The surface this nanobody covers is a patch of helices and adjoining loops on a cysteine methyltransferase from the Terrabacteria group. It mixes acidic side chains with alanines, a glycine and several larger nonpolar residues.

The target sequence, possibly a single domain of the enzyme, is: MRNTPDFEEAVLEVLDGLPEGEVISYGELAAAAGYRGAARAVGNLLRATVRPAPWWRVIRADGRLAAPDSGRQAKKLREEGVAVEGDRVVLR

The starting nanobody is: QLQLQESGPGLVKPSETLSLTCTVSGGSIGSSVYSWGWIRQPPGKGLEWIGHINHEGRTKYNPSLENRVTISVDTSKNQFSLKLSSVTAADTAVYYCARHFNNPPRLFNRMFGYRGQGTLVTVSS

This is the structural model for those sequences.
């Protein structure tokens, strides 16, 4: 189901439903979209999609930001009030 | 931009049926990732979940209310509704329609999700 219209639509709908200042892991995003276990496919989708999406709200399961864009991601997260220390989100 | 708008009578007589409609704009009620629901807040009390309905028409209701509650969806109008039968003064509350994740993220700490502004329904003679 990876990179299908149904998969892309579901993943982006979950992302669009996250309020400012909320974060989600790749695995949680896949599960919330109905595709449990598809974390890698979510990562591939977000890199390939041309549709606008709040990609900066997606983090790794251990709280780390996505390299190589970790600096830009941290800036966007801090603008939304998310605490970021180094390359990791401080989860509450 | 998603908007949820409650509509319906603000005054209902005891023993009658409370009926509300939620109109959804800026999003599709047919989404496979969300369910659509109702919550209420009696005066001076906390929020109480009433129930929700998914895009396939499956419902889930608060067990304390389930004998009196019907939630339905009209996809052609992008609306869903609440009917609560046999009301008493205890059913006086602000009623909110809401959007819930079908599979809530574990880190997402929002009990009732995105909700409308609410409408007061008073049960009185």
């Amino acid at each position: 189901m990876r990179n299908t219209p149904d998969f892309e639509e579901a993943v982006l709908e979950v992302l669009d439903g996250l309020p400012e200042g909320e974060v989600i892991s790749y695995g949680e995003l896949a599960a919330a979209a109905g595709y449990r276990g598809a974390a890698r496919a979510v990562g591939n989708l977000l890199r390939a999609t041309v549709r606008p999406a709040p990609w900066w709200r997606v983090i790794r399961a251990d709280g780390r930001l996505a390299a190589p864009d970790s600096g830009r991601q941290a800036k966007k997260l801090r603008e939304e009030g998310v605490a970021v220390e180094g390359d990791r989100v401080v989860l509450r | 931009q998603l908007q949820l708008q409650e509509s319906g009578p603000g005054l209902v007589k005891p023993s009658e049926t409370l009926s509300l409609t939620c109109t959804v704009s800026g999003g599709s009620i047919g989404s496979s990732v969300y369910s659509w629901g109702w919550i209420r807040q009696p005066p001076g009390k906390g929020l109480e979940w009433i129930g929700h309905i998914n895009h396939e028409g499956r419902t889930k209701y608060n067990p304390s209310l389930e004998n009196r509650v019907t939630i339905s969806v009209d996809t052609s109008k992008n609306q869903f509704s609440l009917k609560l039968s046999s009301v008493t003064a205890a059913d006086t509350a602000v009623y909110y329609c809401a959007r819930h994740f079908n599979n809530p993220p574990r880190l997402f700490n929002r009990m009732f999700g995105y909700r409308g502004q609410g409408t007061l329904v008073t049960v009185s003679s």

Computation supplies every structure here and every judgment of whether binding rises, falls or holds; nothing is measured. Residues are numbered sequentially along each chain, without an antibody numbering scheme. Each step mutates the binder and is compared with the baseline, the best design so far.

Step 1 pairs Val33 to Tyr in CDR1 with Phe101 to Leu in CDR3, and is expected to reduce affinity. Both original residues rest on target Val14, and Val33 also meets target Ala10 and Ala33. The variant cannot be placed reliably. Tyrosine may crowd this helix face, but either mutation could be responsible.

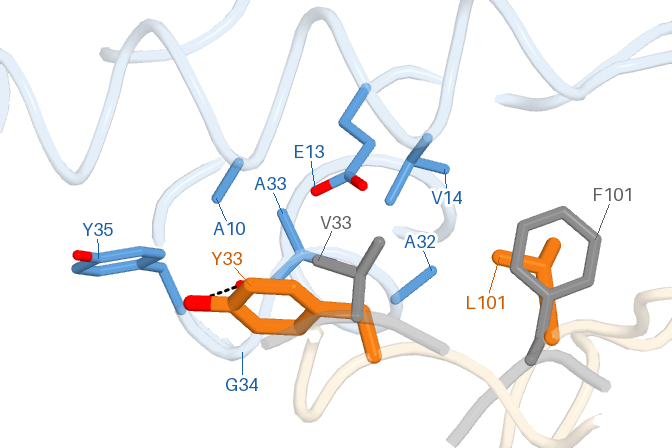
Val33 to Tyr and Phe101 to Leu near target Ala10, Val14 and Ala33, with old side chains gray, new ones orange and target residues blue. The close-ups each come from a single predicted structure, whose polar contacts are dashed; the description keeps to bonds found in a majority of the models.

Step 2 makes two CDR3 mutations, Asn103 to Ser and Arg106 to Glu, which together are expected to reduce affinity. Asn103 lies against target Ala32, and the backbone of Arg106 hydrogen-bonds to target Glu28. No dependable pose emerges, though repulsion between the new glutamate and Glu28 is plausible.

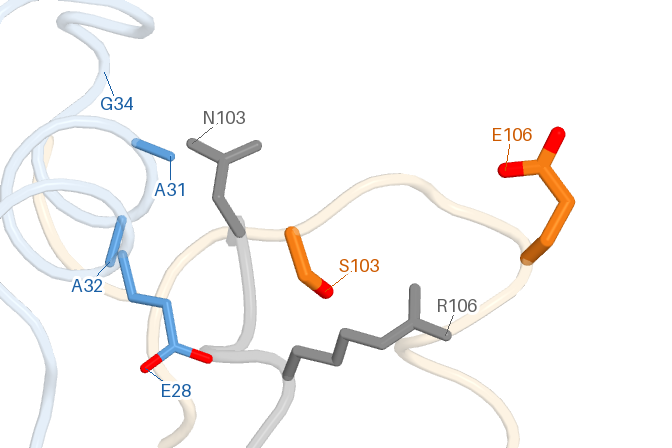
Asn103 to Ser and Arg106 to Glu, overlaid on the earlier pose near target Glu28 and Ala32.

In step 3, Ser32 to Arg in CDR1 is expected to enhance affinity, and it enters the baseline. Serine only grazes target Glu13, while arginine grazes both Glu13 and Asp6. Such light contact suggests that the benefit comes from longer-range attraction to these acidic residues.

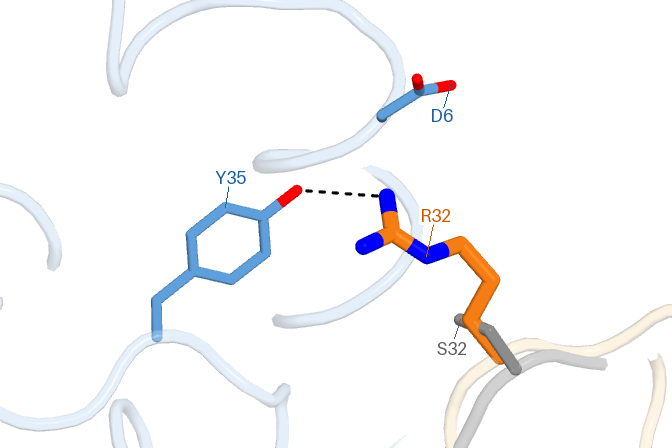
Ser32 to Arg beside target Asp6 and Tyr35.

Step 4, Leu107 to Trp in CDR3, is expected to reduce affinity. In this baseline, leucine lightly touches target Glu22, Val23, Glu28 and Leu91. The much larger indole may not fit among them, although the variant's position is too uncertain to tell.

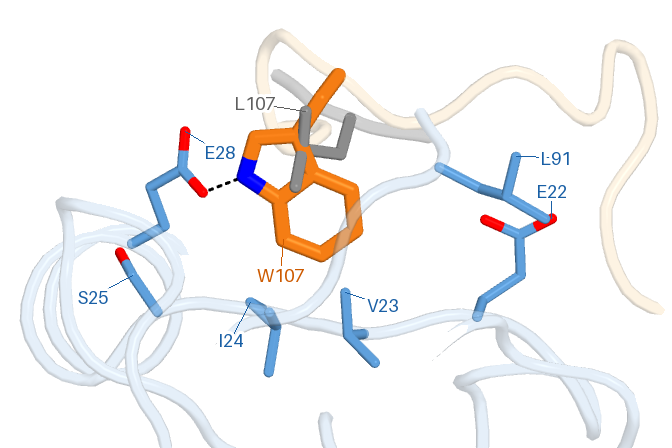
Leu107 to Trp among target Glu22, Val23, Glu28 and Leu91.

With Arg32 to Asn, step 5 is expected to reduce affinity sharply. The arginine skims target Asp6, Ala10 and Tyr35, and the shorter, neutral asparagine yields no trustworthy pose. Lost attraction would fit step 3, but these faint contacts do not explain the size of the drop.

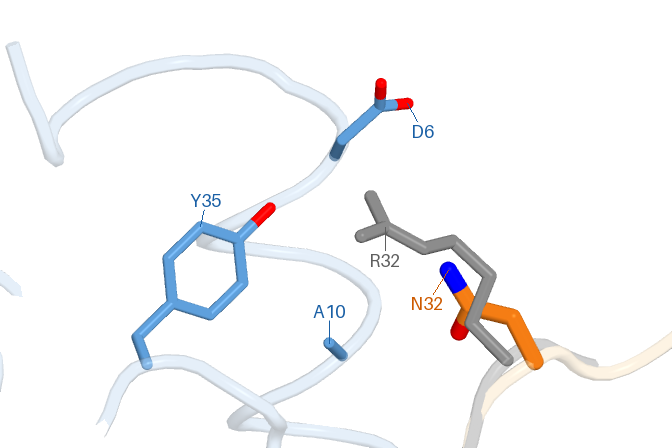
Arg32 to Asn near target Asp6, Ala10 and Tyr35.

Step 6 changes Arg106 to Asn and is expected to reduce affinity. The baseline's hydrogen bond to target Glu28 uses the binder's backbone, which asparagine could also supply. The variant has no well-defined pose, but the result suggests that the positive side chain matters too.

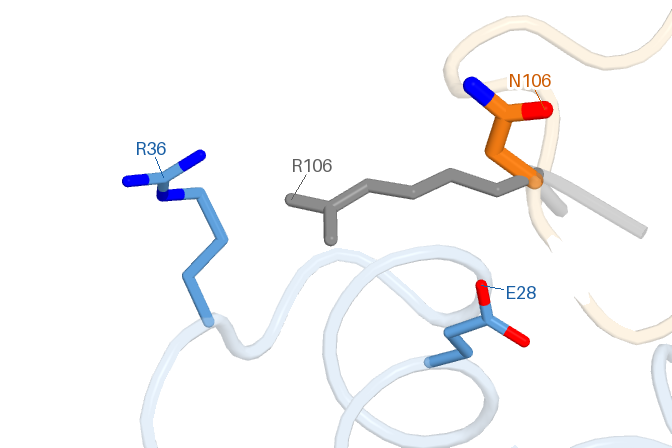
Arg106 to Asn with target Glu28 and Arg36.

In step 7, Arg99 to Tyr at the base of CDR3 is expected to enhance affinity and is carried forward. Arginine hardly reaches target Gly17, whereas tyrosine lies against it and hydrogen-bonds to its backbone. Glycine has no side chain, so a ring can approach closely.

The pose also shifts. Binder Leu2 gains a backbone hydrogen bond with target Asp16 and contact with Gly17, and binder Tyr34 bonds to the Gly17 backbone. In exchange, binder Val33, Asn103 and Pro105 lose their packing against target Ala10, Ala32 and Ile24, respectively.

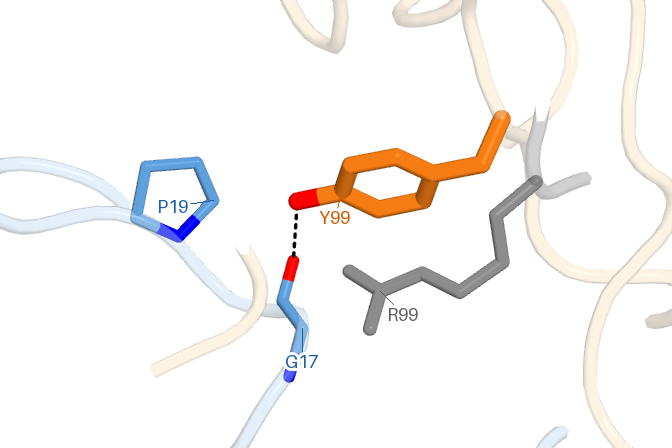
Arg99 to Tyr beside target Gly17 and Pro19.

Step 8 combines Asn103 to Tyr with Pro104 to Asn, a CDR3 pair expected to reduce affinity greatly. Asn103 brushes target Ala31, Ala32 and Arg36, while Pro104 sits on target Glu28 and Ala31. With no reliable model of the variant, added bulk and lost loop rigidity both remain possible causes.

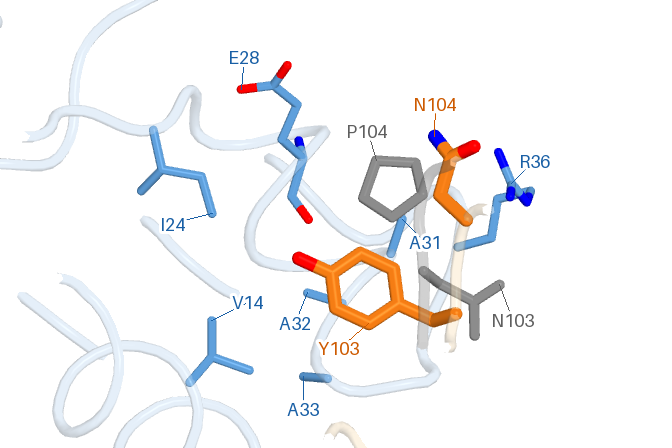
Asn103 to Tyr and Pro104 to Asn, overlaid on the earlier pose near target Glu28, Ala31 and Ala32.

Step 9 makes Arg32 to Lys and Tyr99 to Arg, and is expected to reduce affinity. Lysine keeps the charge but trades light contacts for none that persist, and Arg99 again only grazes target Gly17. The pose shifts, restoring some packing on target Ala10, Glu13 and Ala32 while binder Leu2 loses its contacts. This largely reverses step 7, which points to the lost tyrosine, though lysine may contribute.

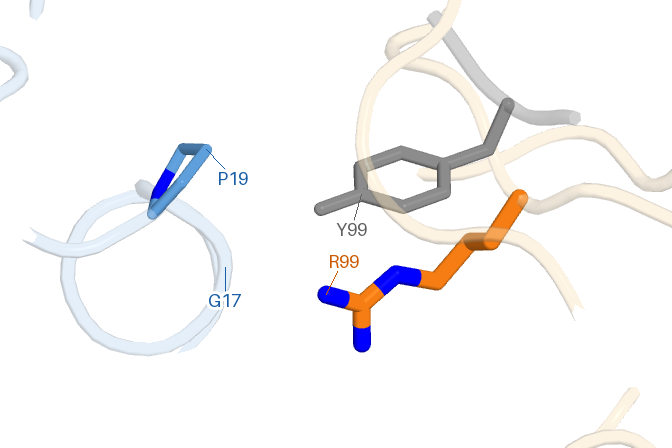
Tyr99 to Arg beside target Gly17 and Pro19.

In step 10, Arg32 to Met and Phe101 to Arg are expected to reduce affinity severely. The first removes the charge near target Asp6. The second puts a charge where the phenyl ring covers target Val14, Gly17 and Ala32, a nonpolar patch likely to accommodate it poorly. The variant's placement is unresolved, and the two effects cannot be separated.

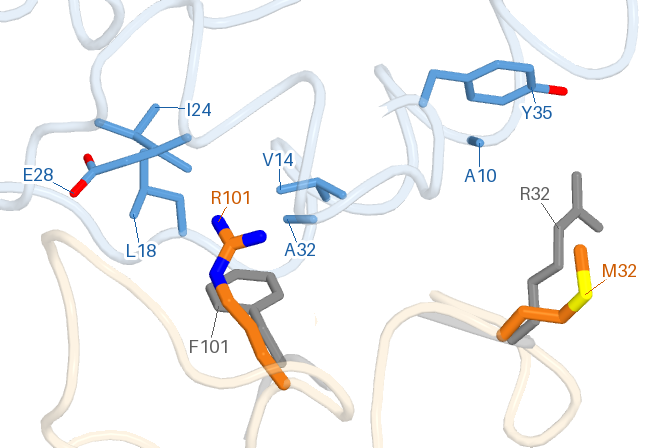
Phe101 to Arg and Arg32 to Met, overlaid on the earlier pose near target Ala10, Val14 and Ala32.

Step 11 joins Tyr34 to Phe in CDR1 with Pro104 to Ile in CDR3. The pair is expected to enhance affinity greatly, and both enter the baseline. Phenylalanine gives up tyrosine's hydrogen bonds to the backbone of target Glu13 and Gly17 but packs against both residues. Position 104 moves from target Glu28 and Ala31 onto Ala32. Better nonpolar fit is a reasonable inference, with neither mutation earning the credit alone.

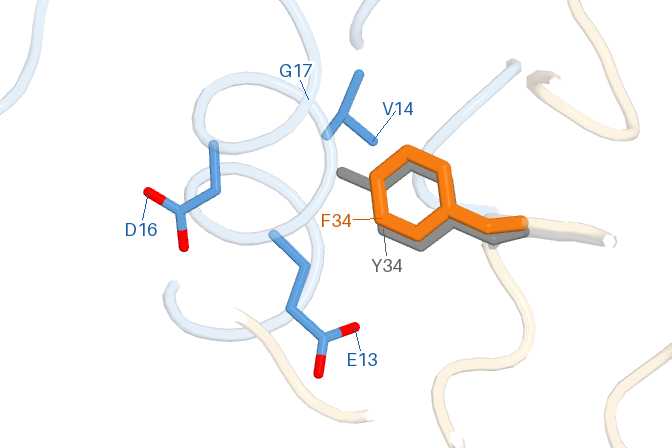
Tyr34 to Phe with target Glu13, Val14 and Gly17.

Step 12, Val33 to Ala, is expected to leave affinity about unchanged, so valine stays. Both side chains touch target Val14. Binder Phe34 gains contact with Val14 and binder Ile104 with target Glu28, perhaps offsetting the smaller side chain.

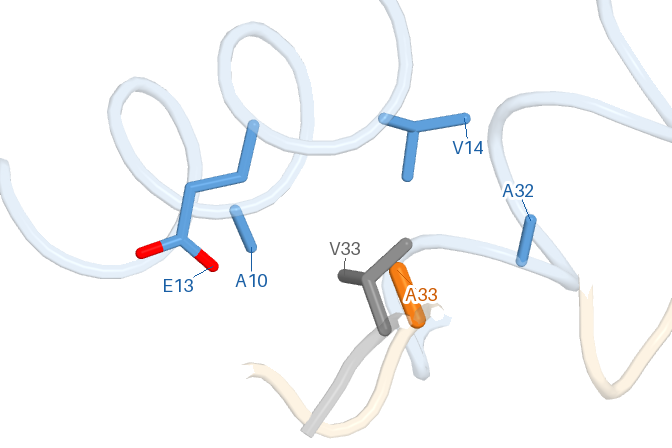
Val33 to Ala near target Ala10, Glu13 and Val14.

In step 13, Ser31 to Asn in CDR1 is expected to reduce affinity. Serine hydrogen-bonds to target Glu13, which asparagine scarcely touches. An amide can also donate hydrogen bonds, so the short hydroxyl probably has the better geometry here.

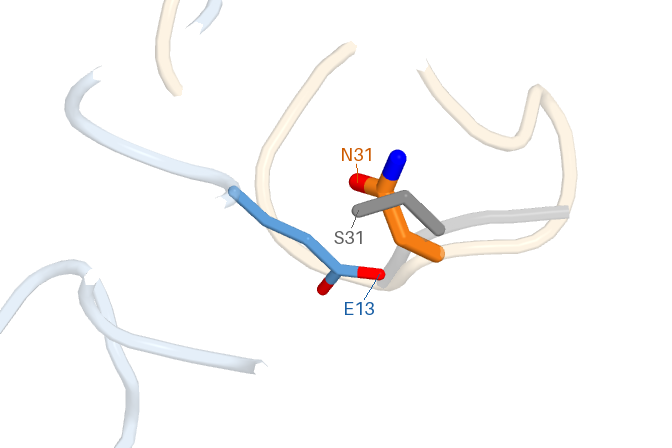
Ser31 to Asn beside target Glu13.

Step 14 makes Phe101 to Val and Ile104 to Val, which together are expected to enhance affinity and are both kept. Position 101 retains target Val14 and exchanges Gly17 for Ala32, while position 104 retains Ala32 and adds Glu28. Binder Val33 gains target Ala10 and Glu13, and binder Asn103 bonds to the backbone of target Ala31, although binder Leu2 loses its contacts. The smaller side chains may let the loops settle closer to the helices.

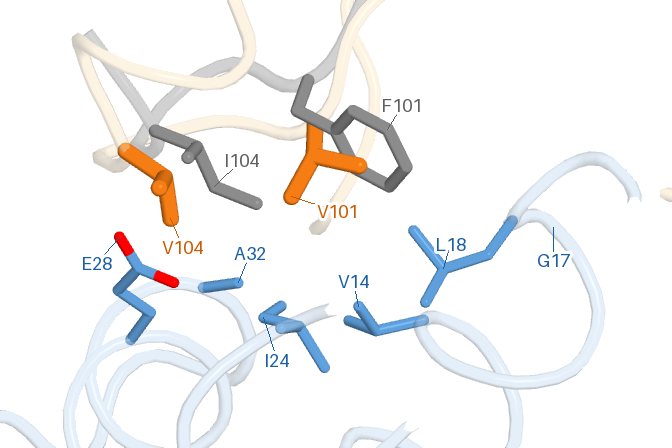
Phe101 to Val and Ile104 to Val among target Val14, Gly17, Glu28 and Ala32.

Step 15 applies Arg106 to Asn to this newer baseline, where it is expected to reduce affinity sharply. Arginine now forms a salt bridge with target Glu28 and a hydrogen bond to the backbone of target Val23. Asparagine merely brushes Glu28, and binder Leu107 loses its packing on target Glu22. Having more to lose may explain why the penalty exceeds that in step 6.

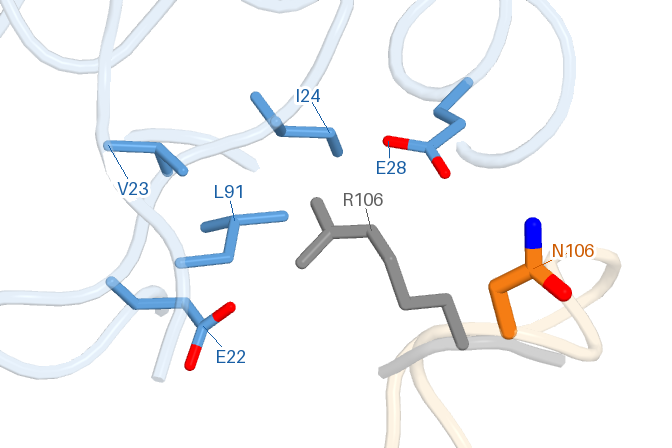
Arg106 to Asn near target Glu22, Val23 and Glu28.

With Asn103 to Leu, step 16 is expected to reduce affinity greatly. Leucine still rests on target Ala31, but its side chain cannot hydrogen-bond to the backbone there. Binder Val33 also loses target Ala10, and binder Val101 loses target Val14 and Ala32, suggesting that the asparagine helps position the surrounding interface.

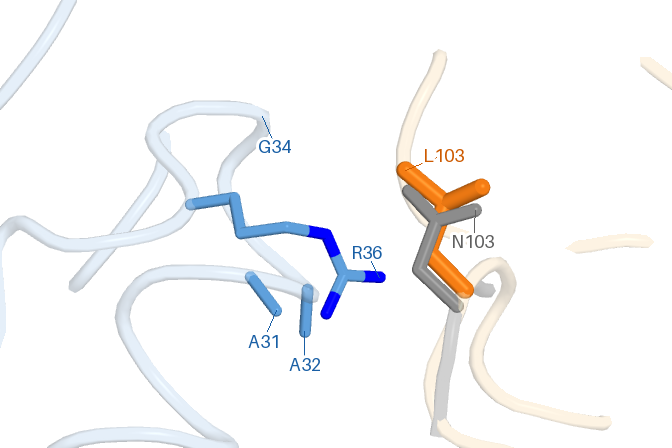
Asn103 to Leu beside target Ala31 and Ala32.

In step 17, Arg106 to His is expected to reduce affinity. Histidine touches and hydrogen-bonds to target Glu28, but the salt bridge and the bond to target Val23 disappear, as does the packing of binder Leu107 on target Glu22. Shorter and mostly neutral, it seems only a partial substitute, though less costly than asparagine.

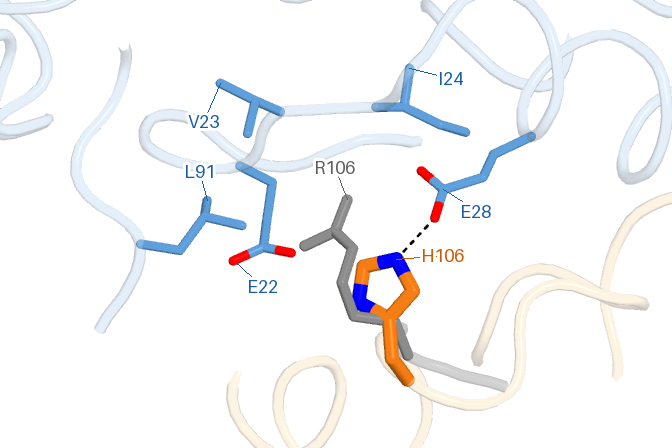
Arg106 to His near target Glu22, Val23 and Glu28.

Step 18 changes Val33 to Ile and is expected to roughly preserve affinity, leaving the baseline as it is. Isoleucine keeps target Glu13 and Val14 and exchanges Ala10 for target Ala33, whose backbone gains a hydrogen bond from binder Arg32. Meanwhile binder Val101 loses Val14 and binder Asn103 loses target Ala31, so gains and losses may cancel.

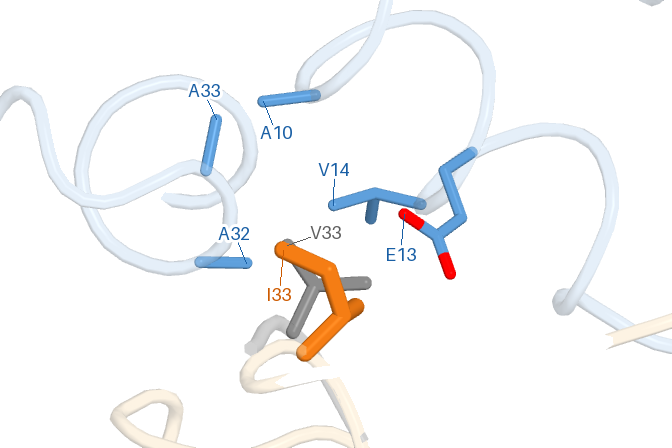
Val33 to Ile among target Ala10, Glu13, Val14 and Ala33.

The best design overall comes from step 14. Relative to the start it carries Ser32 to Arg, Tyr34 to Phe, Arg99 to Tyr, Phe101 to Val and Pro104 to Val. Together these are expected to enhance affinity greatly, and the interface is modelled with confidence.

Its sequence is: QLQLQESGPGLVKPSETLSLTCTVSGGSIGSRVFSWGWIRQPPGKGLEWIGHINHEGRTKYNPSLENRVTISVDTSKNQFSLKLSSVTAADTAVYYCAYHVNNVPRLFNRMFGYRGQGTLVTVSS

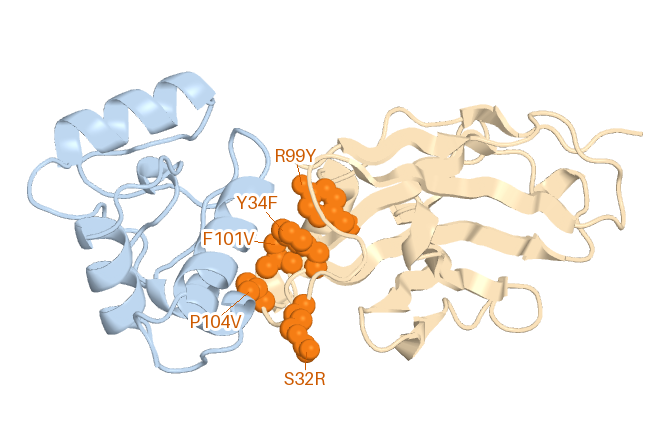
The whole final complex, with the target pale blue, the binder pale orange and side chains that differ from the start as orange spheres.

For this target, the predictions favor a nonpolar center laid over its Val14, Gly17 and Ala32. The binder supplies the rings of Phe34 and Tyr99 at the glycine and compact valines at 101 and 104, although the choices at 34, 101 and 104 are supported only by paired mutations. Binder position 33 accepts alanine, valine or isoleucine.

Around that center, the predictions favor specific polar side chains on the binder: Ser31 for target Glu13, Asn103 for the backbone of target Ala31, Arg32 near target Asp6, and Arg106 for target Glu28 and the Val23 backbone. Binder Arg110 and Tyr114 also engage target Glu22 in the model, though no step tests them. The changes to avoid are removing the arginine at 32 or 106, giving up the hydrogen bonds at 31 or 103, placing tryptophan at 107 and, less certainly, putting a charge into the nonpolar center.